Point mutations in a nanobody designed against a DUF3800 domain-containing protein

The target was a DUF3800 domain-containing protein from the Bacteroidota/Chlorobiota group.

Target sequence: MTYDLFLDESCHLEHDGISIMTLGYVKVPHLVSKDLRLGIRSIKEKHGKFKELKWSKFSAKNLDLYKELVDYFFETPLEFSCILVKYKERLDHSDFNMGKHDNYYYRIIFHLLQPMPTNGDYRIFIDYKDTKGKEKLSKIKEYLNEKCAGVSPFRRFQHLRSHENEFFQLTDLFIGAIAYKSRTNIKDNLPANPAKLEFVQYLEAKSGFCLDEGTTPWETKFKISDHQAPLRQ

Starting nanobody, numbered sequentially along the chain: ELQLVESGGGLVQAGGSLTVSCAASGRPVSRLDMGWSRQAPGKERELVAVIFRGGYLAYADTVKGRFTISRDNAKNTLYLQMNSLKPEDTAMYYCAAEVYDSRPSEYWGQGTQVTVSG

Computed backbone of the complex, before any changes:
């Protein structure tokens, strides 16, 4: 079966003063991609939301909308996976800033995608925001092809057109909530937000997992891989 | 370790009905994404119907309204009920399952032939 993966990231990586980074995707069975996207759009329209949802513009007025999107996710064959990177400040700057072949970001992308079956058919989508998105997609493709030794289940790499961005909005909502929970627990410089906390608690209740911890290795519906930056010897 | 065995194929007249079955062993069908694909001679294999673990159903446009996928968790069996059959439905019908925590992660049966005459 063909699957579409809508990748996104949260928290600027190296220089933002934040110890948390998330990289994740919503996984969509291609056969039902249009129907599922229209379902998200219908829920948004039901709540009067016609513009793009972003975690950075989280509004308490939309709390019922966010909860209904969570319910929709768990009622449909949508899947989510992310890597939660804690203690980002422990990263070796040479791994982060040095060169094209040791880029930590692309290693984490590979680990995020590594569980995919080699006989599968996966399409990688990145939001069409600017020319950096195009370069990023090309680098992801190059890195995956190298690591898979030319036998890659990642068959297509595309920028998403605007009419398919609802899956990015769901990815952004989840990785935003996951990053928020971890930042709250490490007492990062993050002001309290009762509505965000209520949403996090709703998502924890529906998923059955704490958002600041890894899920079980066999989890497929809503997966969090806890990835602590290695301590230096 | 997961094994899939199709049965119930045969010859049927156009406009008729047929049900094909897929008996699974080694894993509960309730925990699998399962489906039917078909391959006519000289054509590529095409996905026909899918039932996801949560019960969500999907059909190819060519069979919507005529075919019904279902499963019986107690018998560990997947079904495809085919109604209003057409000569172009003639194909080898394959049962498939996706298993996330296994290598290989995708399992196929050997297929069952469906032939629609007239």
């Amino acid at each position: 079966m063909t699957y579409d993966l809508f990748l996104d990231e949260s928290c600027h990586l190296e220089h933002d003063g934040i110890s948390i980074m998330t990289l994740g995707y919503v996984k969509v069975p291609h056969l039902v991609s249009k129907d599922l996207r229209l379902g998200i759009r219908s829920i948004k329209e039901k709540h009067g939301k016609f513009k793009e949802l972003k975690w950075s513009k989280f509004s308490a007025k939309n709390l019922d909308l966010y909860k209904e999107l969570v319910d929709y996710f768990f009622e449909t064959p949508l899947e989510f996976s992310c890597i939660l990177v804690k203690y980002k400040e422990r990263l070796d700057h040479s791994d982060f800033n040095m060169g094209k072949h040791d880029n930590y970001y692309y290693r984490i992308i590979f680990h995020l995608l590594q569980p995919m079956p080699t006989n599968g058919d996966y399409r990688i989508f990145i939001d069409y925001k600017d020319t950096k998105g195009k370069e990023k997609l090309s680098k992801i493709k190059e890195y995956l092809n190298e690591k898979c030794a030319g036998v890659s289940p990642f068959r297509r790499f595309q920028h998403l057109r605007s009419h398919e961005n609802e899956f990015f909005q769901l990815t952004d909502l989840f990785i935003g909530a996951i990053a928020y929970k971890s930042r709250t627990n490490i007492k990062d410089n993050l002001p309290a937000n009762p509505a965000k906390l209520e949403f996090v608690q709703y998502l924890e209740a529906k998923s059955g997992f704490c958002l600041d911890e890894g899920t079980t290795p066999w989890e497929t519906k809503f997966k969090i891989s806890d990835h602590q930056a290695p301590l230096r010897q | 370790e997961l094994q899939l065995v199709e049965s119930g194929g045969g010859l049927v007249q156009a406009g008729g009905s047929l049900t094909v079955s897929c008996a699974a062993s080694g894993r509960p069908v309730s925990r699998l994404d399962m489906g039917w694909s078909r391959q006519a001679p000289g054509k590529e294999r095409e996905l026909v119907a899918v039932i996801f673990r949560g019960g969500y159903l999907a059909y190819a446009d060519t069979v919507k309204g005529r075919f019904t996928i279902s499963r019986d968790n107690a018998k560990n069996t997947l079904y495809l009920q085919m109604n209003s059959l057409k000569p172009e439905d003639t194909a080898m019908y394959y049962c498939a399952a996706e298993v996330y925590d296994s290598r290989p992660s995708e399992y196929w049966g050997q297929g069952t032939q469906v032939t629609v005459s007239g």

All structures and mutation effects described here came from computation, and none was measured in an experiment.

Step 1. R53H replaced a CDR2 arginine that formed a salt bridge with target Glu79 and a hydrogen bond to target Thr220. The variant came out behind the starting design, the initial template, in the prediction. His53 held no stable contact, and binder Tyr100 lost its packing against target Thr220. Histidine, shorter and mostly uncharged, probably could not reproduce the ion pair.

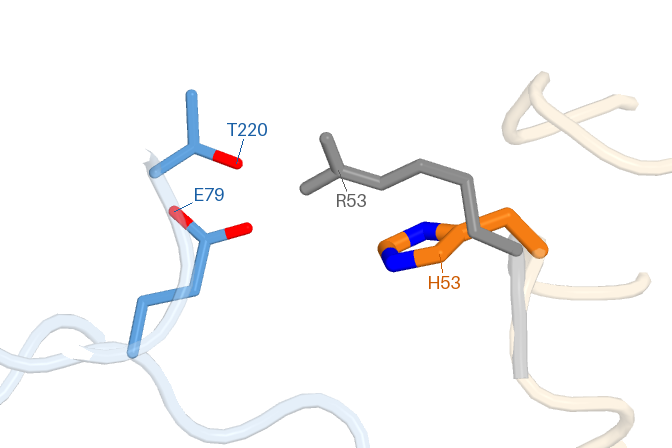
R53H beside target Glu79 and Thr220, with the old side chain in gray, the new one in orange and target residues in blue. These views use one predicted model apiece and draw its polar contacts as dashes; the text goes by what most predictions agree on, which may be fewer bonds.

Step 2. Tyr56 in CDR2, which rested against target Val32, Leu36, Thr76 and Pro77, was changed by Y56N. The prediction put this variant far behind the template. The nanobody could no longer be placed reliably on the target, which suggested that this largely nonpolar patch needed a broad ring that a small amide could not replace.

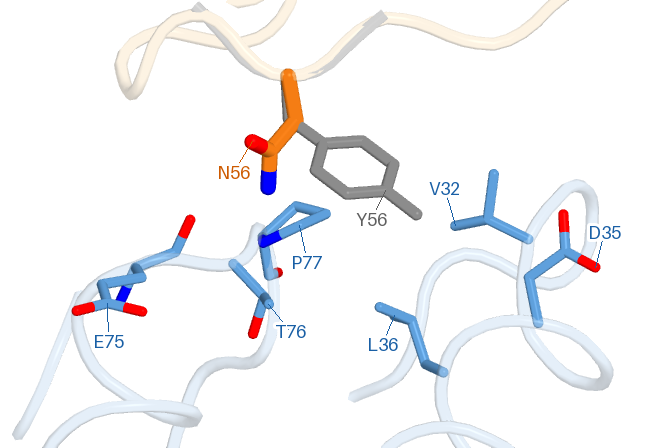
Y56N laid onto the template's pose, near target Val32, Leu36, Thr76 and Pro77.

Step 3. E106I altered a CDR3 glutamate that only grazed target Met1 and Asn119. The mutant came out far ahead in the prediction and became the template. Ile106 packed against target Pro117 and Asn119, with a backbone hydrogen bond to the latter. Elsewhere, binder Leu47 reached target Met1, binder Glu98 hydrogen-bonded to the Met1 backbone, and binder Tyr100 met target Pro117. Exchanging a little-used charge for a branched hydrophobic group may have seated the whole loop more closely.

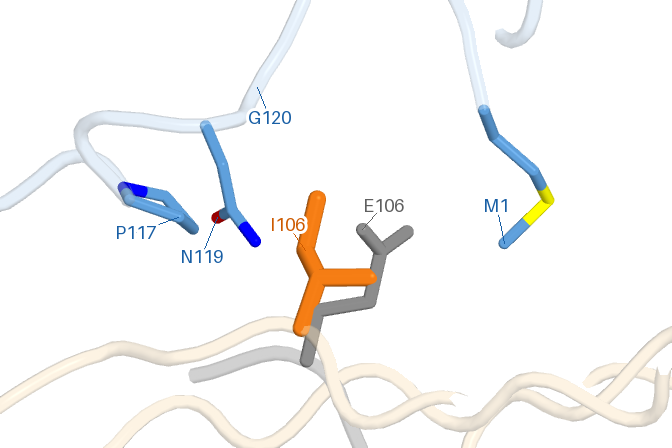
E106I with target Met1, Pro117, Asn119 and Gly120.

Step 4. The mutation A58T enlarged a CDR2 alanine that lay against target Leu31. It fell behind in the prediction. Thr58 touched both Leu31 and Val32, but the pose moved: binder Val50 and Phe52 gained target Leu31 and Val32, respectively, while binder Leu47 and Val50 parted from target Met1. The added bulk seemed to cost more around Met1 than it returned.

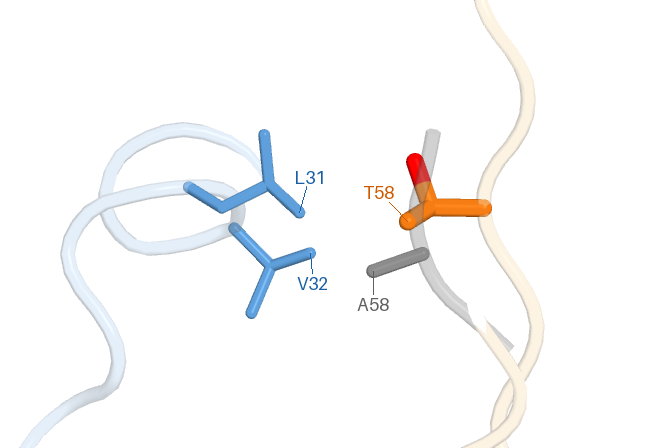
A58T with target Leu31 and Val32.

Step 5. F52V removed the CDR2 ring that contacted target Met1, Pro29 and Pro77. In the prediction, the variant trailed the template by a wide margin. No dependable binding arrangement emerged, probably because valine was too short to bridge these nonpolar residues.

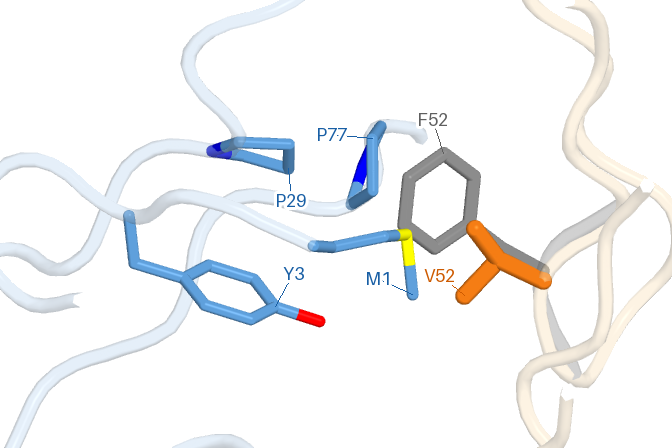
F52V superimposed on the template's pose, with target Met1, Tyr3, Pro29 and Pro77.

Step 6. R53N put a short, neutral amide in place of the arginine that engaged target Glu79 and Thr220. This mutant finished far behind in the prediction. Asn53 found no lasting partner, and binder Tyr56 lost touch with target Val32. Together with R53H, the result pointed to a need for arginine's reach and positive charge.

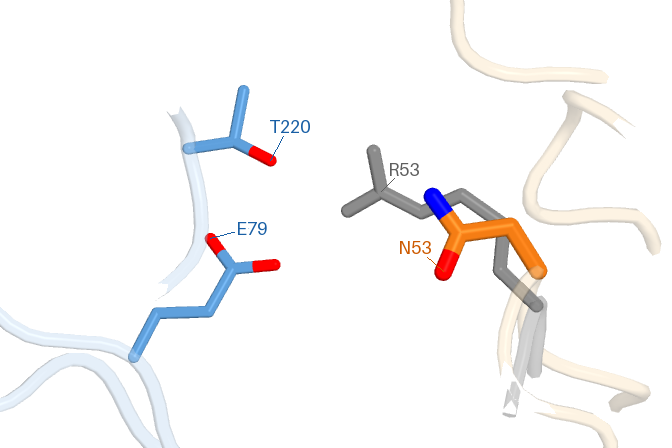
R53N with target Glu79 and Thr220.

Step 7. Glu98 in CDR3, changed by E98Y, had packed against target Met1 and Tyr3 and hydrogen-bonded to Tyr3 and the Met1 backbone. The variant came out far behind in the prediction. Tyr98 retained only the Met1 packing, and the nanobody shifted. Binder Leu47 and Val50 left Met1, and binder Tyr100 lost a hydrogen bond to target Tyr122. The ring was probably too bulky for a site suited to a hydrogen-bonding carboxylate.

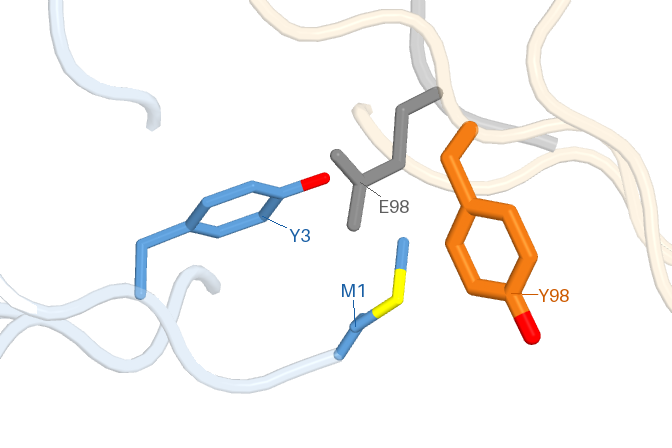
E98Y with target Met1 and Tyr3.

Step 8. F52W placed a larger aromatic group where binder Phe52 met target Met1, Pro29 and Pro77. The prediction left it behind the template. Trp52 touched the same residues, so the contacts did not explain the decline. Since valine had also lost ground, phenylalanine may have been the closest match in size and shape.

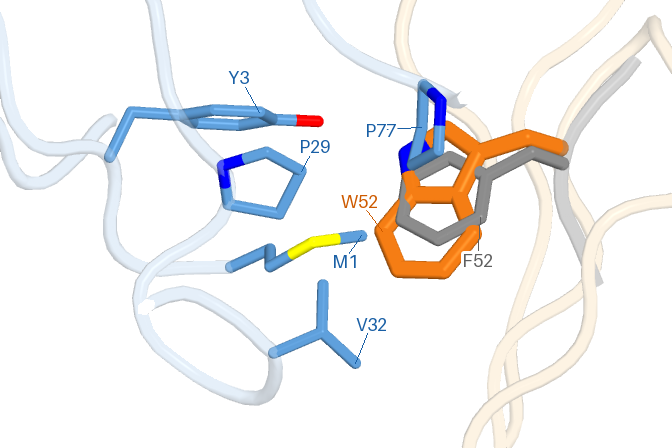
F52W with target Met1, Tyr3, Pro29, Val32 and Pro77.

Step 9. D33N changed a CDR1 aspartate that sat near the likewise negative Glu79 of the target. The mutant came out ahead in the prediction and was carried forward as the template, along with Ile106. Asn33 only brushed target Met1, Tyr3 and Glu79, and binder Glu98 lost its hydrogen bond to the Met1 backbone. The gain therefore most likely came from relieving charge repulsion with little change in shape.

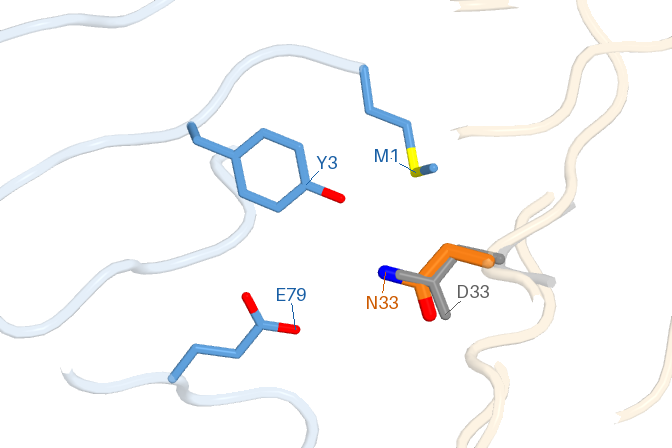
D33N with target Met1, Tyr3 and Glu79.

Step 10. S105Y replaced a CDR3 serine in marginal contact with target Pro117 and Asn119. Variant and template were about level in the prediction, and the mutation was not kept. Tyr105 lay against Asn119, but extra packing on this polar residue, already engaged by binder Ile106, apparently added little.

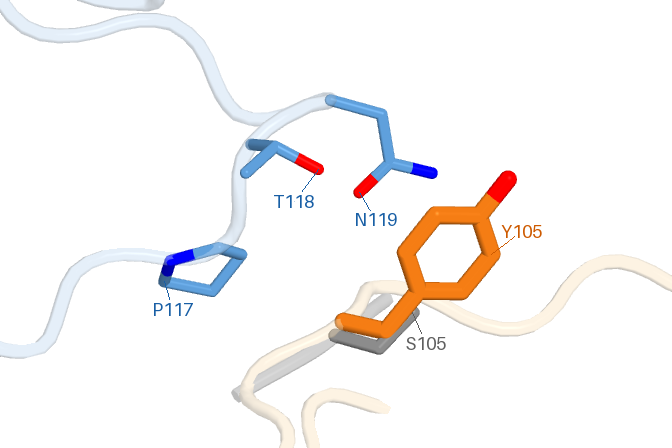
S105Y with target Pro117, Thr118 and Asn119.

Step 11. N33S shortened the CDR1 asparagine that lightly touched target Met1, Tyr3 and Glu79. The serine variant fell behind in the prediction. It kept only a faint contact with Met1. Both side chains were neutral, so asparagine may simply have filled the space better, although such weak contacts offered little evidence.

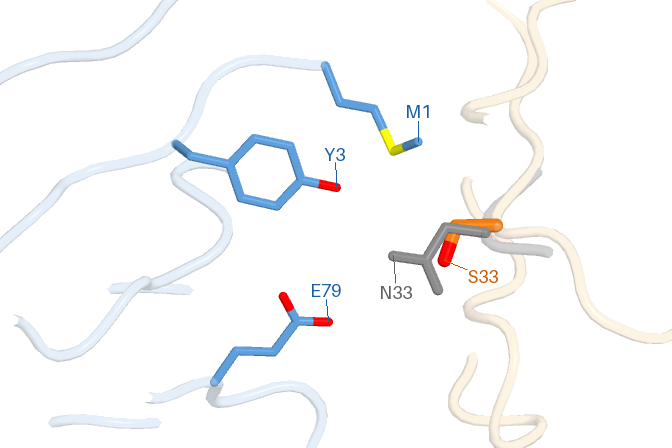
N33S with target Met1, Tyr3 and Glu79.

Step 12. Val50 in CDR2, which packed against target Met1, was lengthened by V50I. The prediction showed essentially no change, and the template stayed as it was. Ile50 kept Met1 and also reached target Leu31, suggesting room for one more carbon but no clear benefit from it.

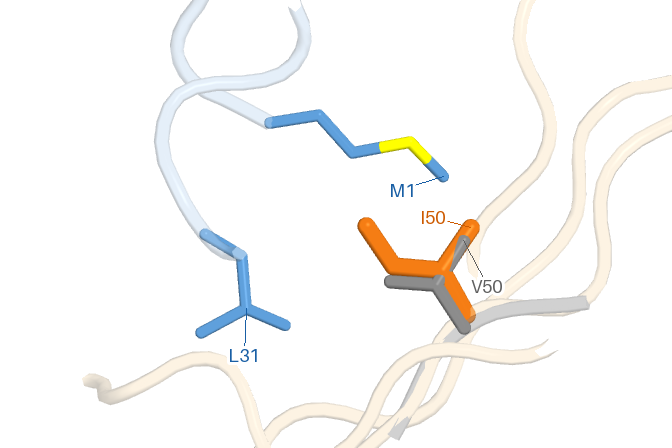
V50I with target Met1 and Leu31.

Step 13. V50W exchanged the same valine beside target Met1 for tryptophan. This mutant landed far behind in the prediction. Trp50 still contacted Met1, but binder Glu98 no longer packed there, and binder Pro104 lost target Met116. The indole probably exceeded the space that had accommodated isoleucine and disturbed CDR3.

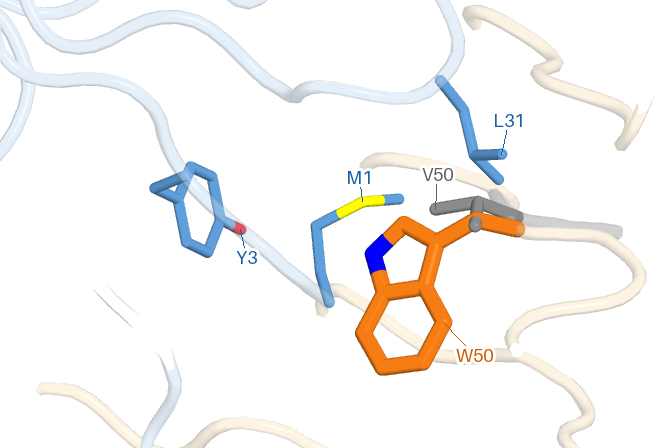
V50W with target Met1, Tyr3 and Leu31.

Step 14. P104Y replaced the CDR3 proline that lay along target Pro115, Met116 and Pro117. It came out behind the template in the prediction. Tyr104 preserved contact with the target prolines but not with Met116. Proline's compact ring and restricted backbone may have matched this loop more closely.

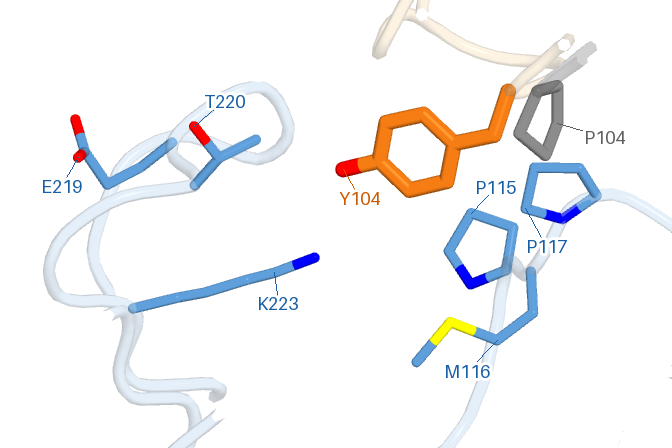
P104Y with target Pro115, Met116, Pro117 and Thr220.

Step 15. N33W introduced an indole where binder Asn33 skimmed target Met1, Tyr3 and Glu79. The prediction placed the variant far behind. Trp33 packed against Met1 and hydrogen-bonded to Tyr3, yet binder Glu98 lost its Met1 packing and binder Ile106 its backbone hydrogen bond to target Asn119. The large side chain appeared to make its contacts at the expense of CDR3.

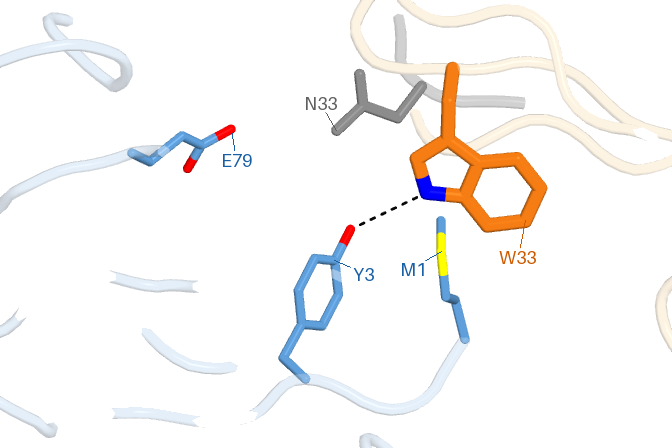
N33W with target Met1, Tyr3 and Glu79.

Step 16. P104I substituted a branched aliphatic residue for the binder proline facing target Pro115, Met116 and Pro117. The mutant ended far behind in the prediction. Like tyrosine, Ile104 lost Met116, and a contact gained between binder Tyr56 and target Leu36 did not compensate. Hydrophobicity alone seemed unable to replace proline's shape and rigidity.

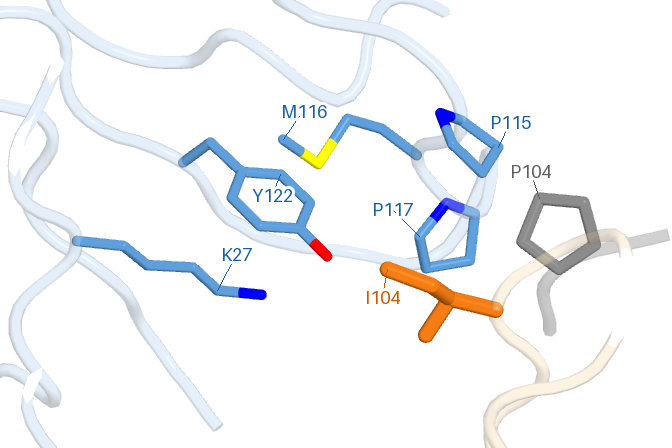
P104I with target Lys27, Pro115, Met116, Pro117 and Tyr122.

The best design was the template from step 9, carrying D33N and E106I. It came out far ahead of the starting nanobody in the prediction, and its interface was modelled with confidence.

Final sequence: ELQLVESGGGLVQAGGSLTVSCAASGRPVSRLNMGWSRQAPGKERELVAVIFRGGYLAYADTVKGRFTISRDNAKNTLYLQMNSLKPEDTAMYYCAAEVYDSRPSIYWGQGTQVTVSG

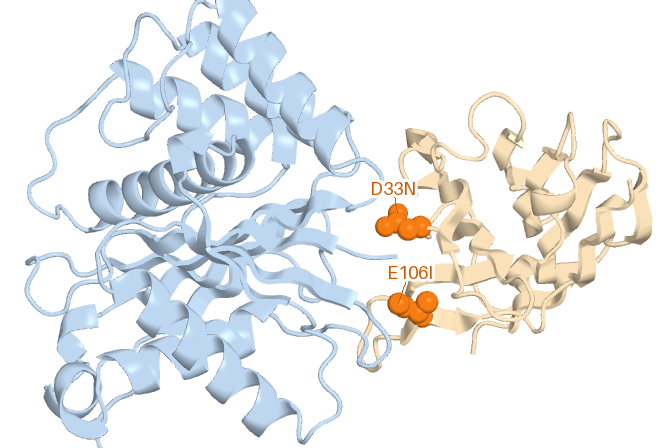
The whole final complex, with the target in pale blue, the binder in pale orange and the side chains of Asn33 and Ile106 as orange spheres.

Overall, the predictions favored a binder that covered the target's nonpolar patches with closely fitted side chains. In CDR2, this meant phenylalanine at 52 against target Met1, Pro29 and Pro77, and tyrosine at 56 against target Val32, Thr76 and Pro77. In CDR3, it meant proline at 104 and isoleucine at 106 along the target loop from Pro115 to Asn119. The preferred polar anchors were a long, positive arginine at 53 for target Glu79 and Thr220, and glutamate at 98 for target Tyr3. Binder Tyr100 also hydrogen-bonded to target Lys27 and Tyr122 in the final model, but it was never varied.

Around these positions, the predictions favored modest size: neutral asparagine at 33, valine or isoleucine at 50, and alanine at 58. They disfavored a negative charge beside target Glu79, loss of the CDR2 rings, and added bulk at 33, 50, 52 or 98, all near target Met1. New contacts brought no predicted advantage when they displaced existing packing on target Met1 or Met116.